# Mutations in a minibinder against a bacterial response regulator receiver domain

The starting design was a 91-residue minibinder that rested two helices and a loop against its target, a bacterial response regulator receiver domain-containing protein.

Target sequence: MPKILIVDDEVDICEMMSFTFDSHGFETFVAHDAAAAFELVKTEDPDLVVSDIRMPKGGGMKLLEDIKNHNADRPKVFLITGYSDNTREEAISAGAEDVLAKPIKLQELVERVTSAI

Starting design: MTEKEFEKKVFKIFDDPKDDEEIKKDLSELVDEYAKENGIKATSDIGLGVLVKNIQEKYMKEKGIESEEAYKFVGDFLGERFVISDPEENQ

The predicted pose of the binder on its target:
Amino acid sequence: MPKILIVDDEVDICEMMSFTFDSHGFETFVAHDAAAAFELVKTEDPDLVVSDIRMPKGGGMKLLEDIKNHNADRPKVFLITGYSDNTREEAISAGAEDVLAKPIKLQELVERVTSAI
Amino acid sequence: MTEKEFEKKVFKIFDDPKDDEEIKKDLSELVDEYAKENGIKATSDIGLGVLVKNIQEKYMKEKGIESEEAYKFVGDFLGERFVISDPEENQ
Repeated sequence: MPKILIVDDEVDICEMMSFTFDSHGFETFVAHDAAAAFELVKTEDPDLVVSDIRMPKGGGMKLLEDIKNHNADRPKVFLITGYSDNTREEAISAGAEDVLAKPIKLQELVERVTSAI
Repeated sequence: MTEKEFEKKVFKIFDDPKDDEEIKKDLSELVDEYAKENGIKATSDIGLGVLVKNIQEKYMKEKGIESEEAYKFVGDFLGERFVISDPEENQ
């Protein structure tokens, strides 16, 4: 059963993503900030992280850096960006597996994650 | 309509013996009606999605229908209808 770590400071978004991935055969873990997310990366060993790029107390780019410094090969990292955000090239260069622009349908997100693992 | 009336109408849709696609269509139309009547500006509103999810889960629990197929139906409906979007509309 693939493990997905969902990282977003908005509780409702985490709840919707978690339910949708769970219903498609994923085991999900949730964090609301980068520090909590990185602790779960170390303890739960997820296959893929889906993180919003903007969060209080450090965003998804910081999380990506910490993950890659910890283990360059695992987990894979998807970042979700606002449509006015142009950080895709920087994120890919830093090792992100994919960068997804808002708005994104939950179905499309599940399909992209499923294809990556 | 009130949230309680909405819930009752969702339950009625699921009680009707129809195929999944007809149920999804009826549920989608009901969600649109609820959003419009309650001043919810976008059918993709994530809070509305949470409400719909919670009502569907409540129905499954009350009817004793907790199967992989039932959860997949709910997940497919939510995935087809709701989006992750920026909360800001000040563009």

The binder's third and fourth helices covered Met16 and Phe19 on a target helix. The following loop made backbone hydrogen bonds with target Ile104 and Leu106 and set the binder's Ile84 among mostly hydrophobic side chains. All structures and binding effects here were computed, not measured, and may be mistaken.

Each trial mutated the best design so far, called the parent sequence. Residues belong to the binder unless labelled as the target's.

## Trial 1: phenylalanine in place of Tyr71, threonine in place of Asp76

This variant was predicted to be strongly affinity-lowering and was dropped. Tyr71 had lain against target Phe19, but phenylalanine, lacking the hydroxyl, found no stable contact. Thr76 only grazed target His24, with which aspartate had formed a hydrogen bond. Either loss could have mattered.

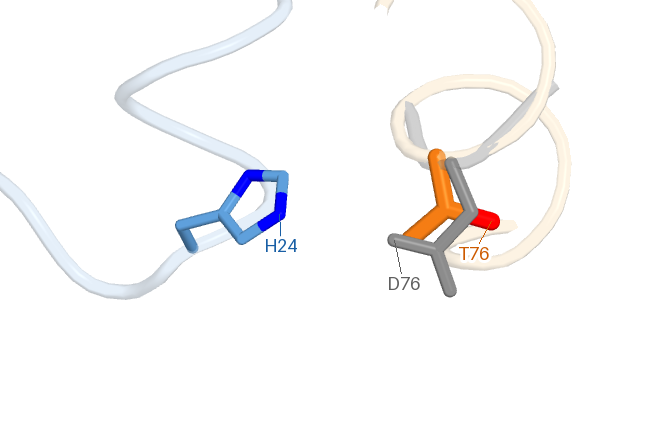
Threonine (orange) in place of Asp76 (gray), with target His24 (blue). These views use one predicted model apiece and draw its polar contacts as dashes; only those that persist from model to model count as bonds in the text.

## Trial 2: methionine in place of Val74, threonine in place of Asp76

Predicted binding placed this pair above the parent sequence, and both mutations were kept. Met74 retained valine's contact with target Phe19, and this time Thr76 preserved the hydrogen bond to target His24. Gly79 gained a backbone hydrogen bond to target Leu106, so the longer, flexible methionine may have helped the helix settle.

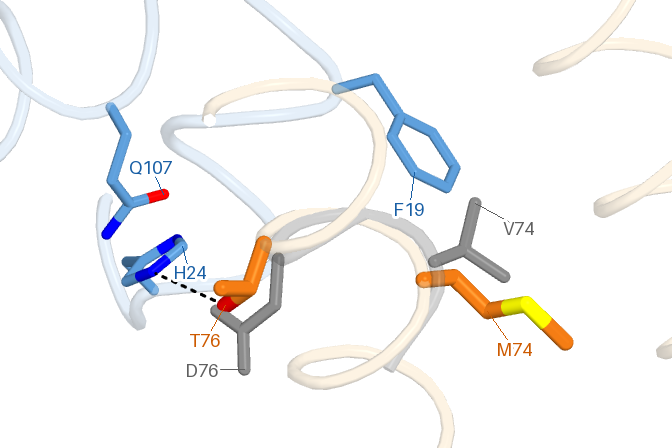
Methionine in place of Val74 and threonine in place of Asp76, with target Phe19, His24 and Gln107.

## Trial 3: tyrosine in place of Leu78, asparagine in place of Gly79

Against the parent sequence, modelled binding was far weaker, and neither mutation was kept. Tyr78 still covered target Met16 and Phe19, while Asn79 gained a hydrogen bond to target His24 and Thr76 lost its own. Extra bulk and polarity may have suited this close-fitting stretch poorly.

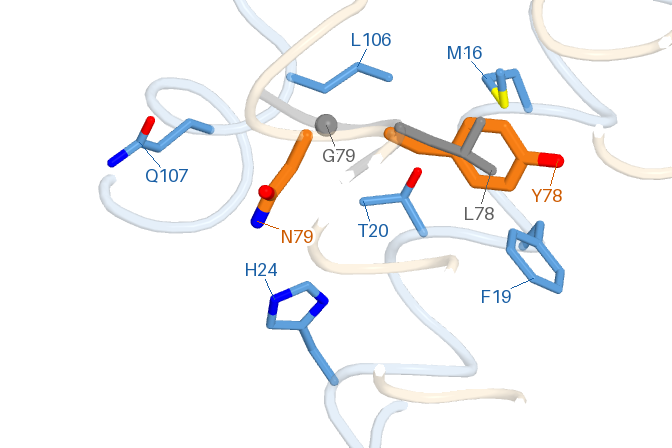
Tyrosine in place of Leu78 and asparagine in place of Gly79, with target Met16, Phe19, His24 and Gln107.

## Trial 4: valine in place of Gly49, tryptophan in place of Glu57

Under these mutations, predicted affinity fell sharply, and they were discarded. Val49 pressed against target Met16, which glycine had scarcely reached, but Trp57 lost glutamate's contact with target Phe19. Ile46 and Val50 also lost contacts, suggesting that the larger side chains displaced the third helix.

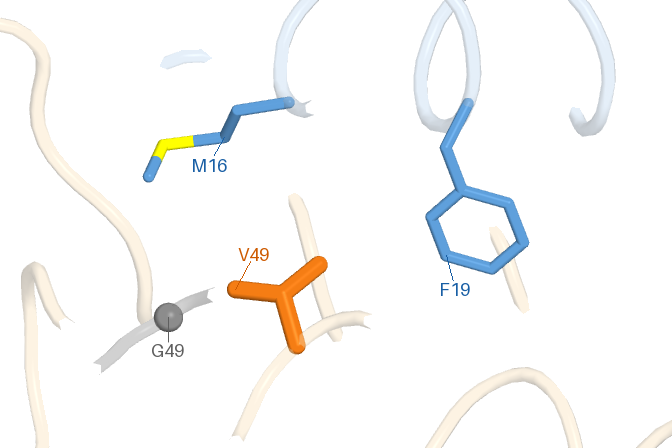
Valine in place of Gly49, with target Met16 and Phe19.

## Trial 5: histidine in place of Lys72, threonine in place of Val83

Introduced together, these mutations improved predicted binding and were carried forward. His72 lay against target His24, as lysine had. Thr83, shaped like valine but more polar, stayed on target Ile104 and Lys105 while losing target Pro103. These contacts did not explain the gain.

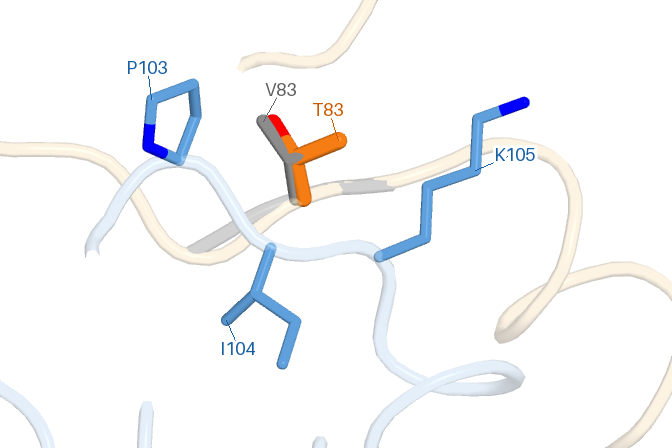
Threonine in place of Val83, with target Pro103, Ile104 and Lys105.

## Trial 6: glutamine in place of Glu57, valine in place of Ser85

This variant was computed to be affinity-lowering and was set aside. Uncharged Gln57 drew away from target Phe19, while Val85, like serine, only skimmed target Lys102 and Pro103. Hydrogen bonds from Thr76 to target His24 and from Gly79 to target Leu106 disappeared, possibly contributing.

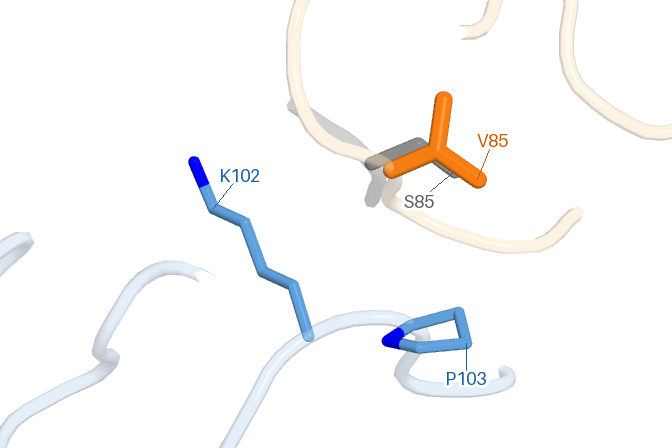
Valine in place of Ser85, with target Lys102 and Pro103.

## Trial 7: methionine in place of Ile46, valine in place of Ser85

Modelled binding put this pair above the parent sequence, and both mutations were adopted. Met46 kept isoleucine's contacts with target Asp12, Ile13 and Met16 and also reached target Leu106. Val85 remained marginal. Methionine's longer hydrophobic reach was a plausible cause, though it was not tested alone.

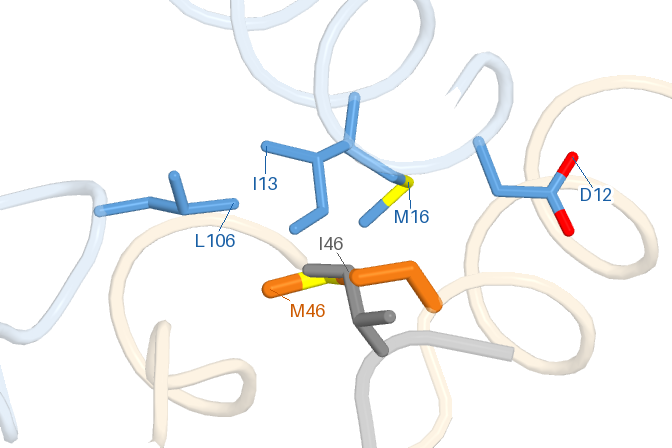
Methionine in place of Ile46, with target Asp12, Ile13, Met16 and Leu106.

## Trial 8: lysine in place of Val50, threonine in place of His72

Predicted binding was weaker than for the parent sequence, which stayed. Lys50 added salt bridges with target Asp12 and Glu15, but Lys53 lost its bridge to the latter, perhaps through competition between the lysines. Thr72 traded packing against target His24 for a hydrogen bond to the backbone of target Ser23.

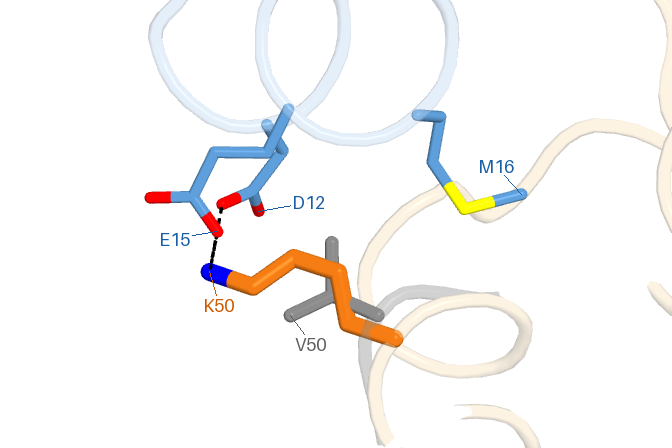
Lysine in place of Val50, with target Asp12, Glu15 and Met16.

## Trial 9: glutamine in place of Glu33, proline in place of Asp86

With these mutations, expected affinity held about steady, and neither was kept. Position 33 had no stable target contact either way. Pro86 settled against target Lys102 and Pro103, where aspartate had made little contact, but Met46 lost target Ile13 and Leu106, possibly offsetting this.

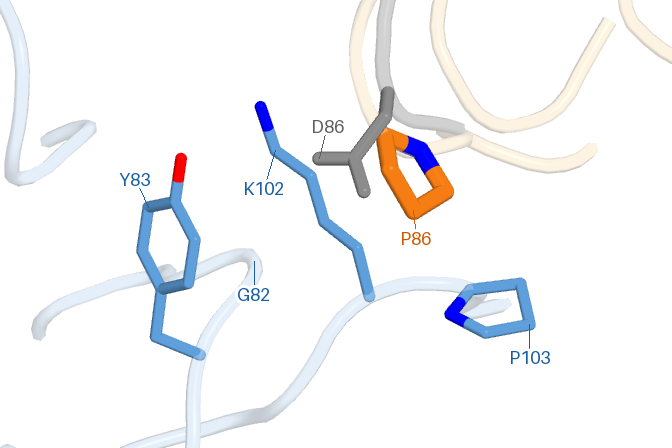
Proline in place of Asp86, with target Gly82, Tyr83, Lys102 and Pro103.

## Trial 10: serine in place of Gly75, glutamate in place of Val85

In this binder, the pair was a large setback for predicted binding and was rejected. Both positions touched the target only lightly before and after, and Glu85 formed no salt bridge with target Lys102. Met46, His72 and Glu80 lost packing, so serine may have needed more room than glycine's position allowed.

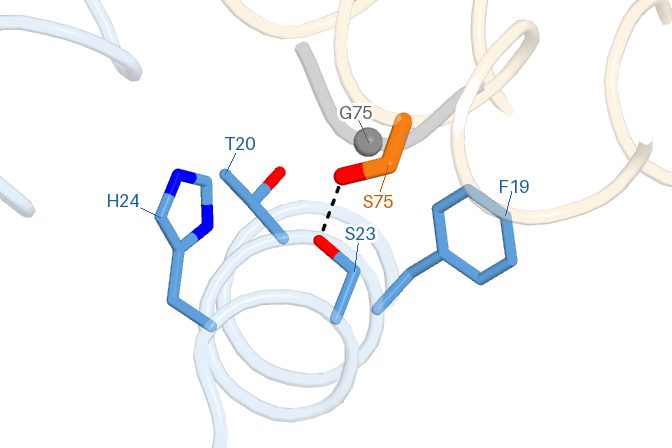
Serine in place of Gly75, with target Phe19, Thr20, Ser23 and His24.

## Trial 11: tyrosine in place of Gln56, leucine in place of Asp86

This variant was modelled as roughly affinity-preserving and was not adopted. Tyr56 lost glutamine's faint contact with target Phe19. Leu86 rested on target Gly82, Tyr83 and Lys102, which aspartate had only brushed. Again, added packing at this edge came with no clear benefit.

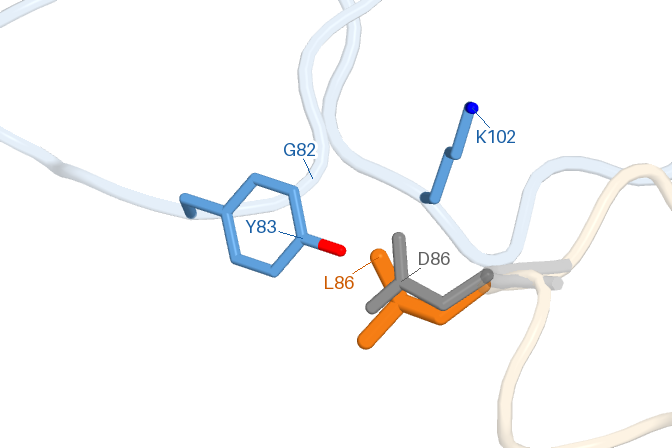
Leucine in place of Asp86, with target Gly82, Tyr83 and Lys102.

## Trial 12: isoleucine in place of Met46, phenylalanine in place of His72

Computed binding placed this pair below the parent sequence, which was retained. Restoring isoleucine removed the contact with target Leu106, while Phe72 met target His24 as histidine had. This fitted a benefit from methionine's reach, although losing histidine's polar ring could also have counted.

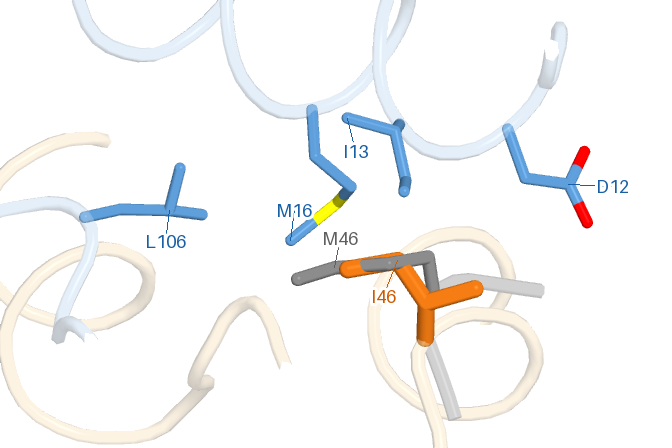
Isoleucine in place of Met46, with target Asp12, Ile13, Met16 and Leu106.

## Trial 13: histidine in place of Thr76, phenylalanine in place of Ile84

Relative to the parent sequence, predicted binding was much weaker, and both mutations were dropped. His76 kept the hydrogen bond to target His24 and added packing there. Phe84 retained its backbone bond but lost target Met17 and Leu106 while reaching target Ile80. A flat ring probably fitted this hydrophobic patch less well than branched isoleucine.

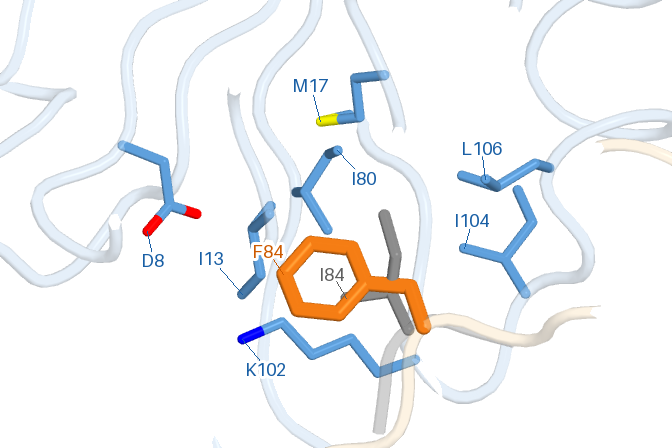
Phenylalanine in place of Ile84, with target Ile13, Met17, Ile80, Ile104 and Leu106.

## Trial 14: leucine in place of Met74, tyrosine in place of Glu80

Under this pair, modelled affinity went down, leaving the parent sequence unchanged. Leu74 still met target Phe19. Tyr80 stayed on target Gln107 and added hydrogen bonds with target Lys105 and Glu111. Apart from Met46 losing target Leu106, the contacts offered little explanation.

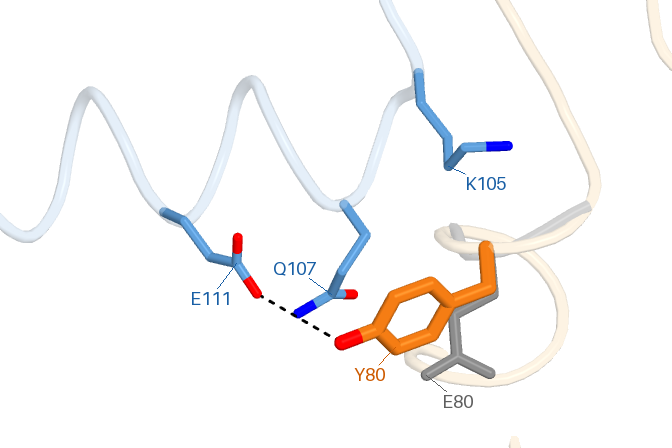
Tyrosine in place of Glu80, with target Lys105, Gln107 and Glu111.

## Trial 15: valine in place of Lys53, serine in place of Gly75

Together, these mutations were a setback for expected binding and were not kept. Val53 still touched target Phe19 but could not replace lysine's salt bridge with target Glu15. Ser75 gained a hydrogen bond to target His24, yet Met46, His72 and Glu80 lost the same packing as in trial 10, again suggesting crowding.

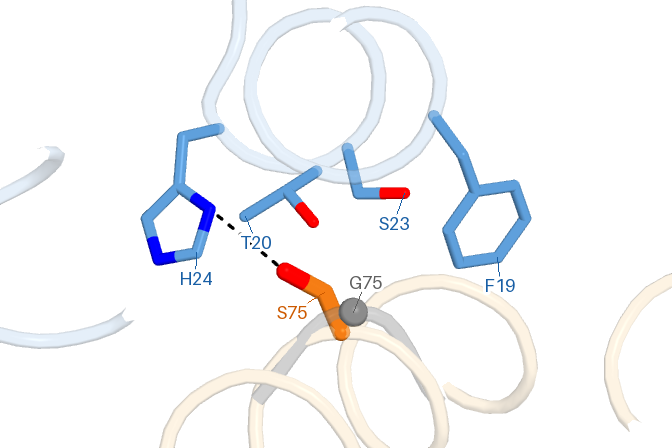
Serine in place of Gly75, with target Phe19, Thr20, Ser23 and His24.

## Trial 16: phenylalanine in place of Tyr71, lysine in place of His72

This variant was predicted to leave affinity about the same and was not carried forward. Phe71 kept target Phe19 and added target Asp22 and Ser23, while Lys72 lost target His24. The contrast with trial 1 suggested that phenylalanine's effect depended on the surrounding sequence.

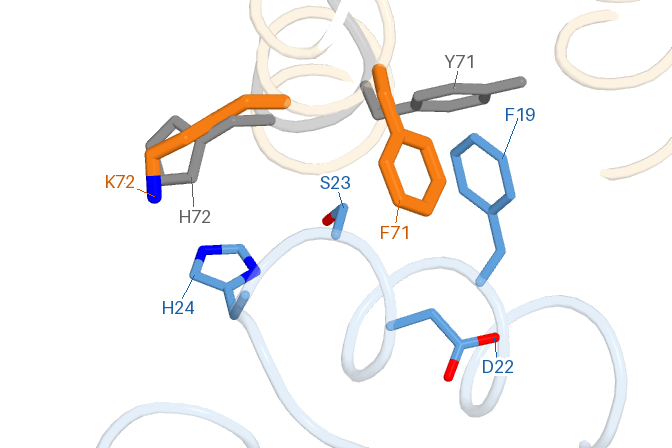
Phenylalanine in place of Tyr71 and lysine in place of His72, with target Phe19, Asp22, Ser23 and His24.

## The final design

The best design came from trial 7 and was predicted to bind far better than the start, with a confidently modelled interface. It carried Met46, His72, Met74, Thr76, Thr83 and Val85.

Final sequence: MTEKEFEKKVFKIFDDPKDDEEIKKDLSELVDEYAKENGIKATSDMGLGVLVKNIQEKYMKEKGIESEEAYHFMGTFLGERFTIVDPEENQ

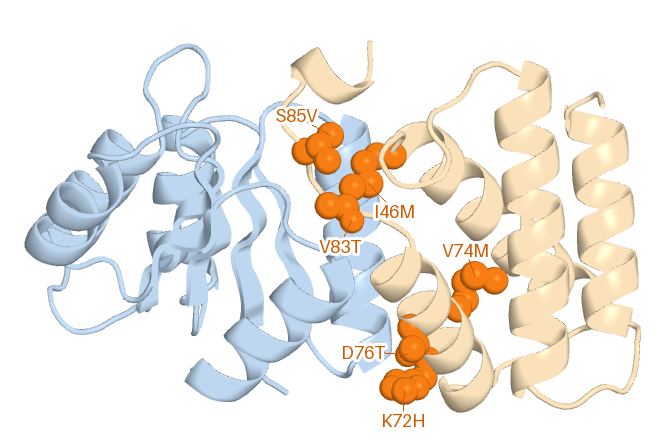
The final complex, with the target pale blue, the binder pale orange and the changed side chains as orange spheres.

## What this target wants from a binder

Because mutations came in pairs, preferences at single positions remained inferences. The predictions favored hydrophobic cover over target Met16 and Phe19, from Met46, Val50, Met74, Leu78, Phe82 and an aromatic ring at 71. They favored branched Ile84 against target Ile13, Met17 and Leu106, supported by backbone hydrogen bonds from positions 79, 82 and 84. The preferred polar partners were positively charged Lys53 for target Glu15 and a hydrogen-bonding side chain at 76 for target His24.

The predictions disfavored variants that enlarged Gly49, Gly75 or Gly79, put aromatic rings at 78, 80 or 84, replaced Glu57 or Lys53, or added lysine at 50. Position 86 appeared tolerant, and new contacts seldom helped when established packing was lost.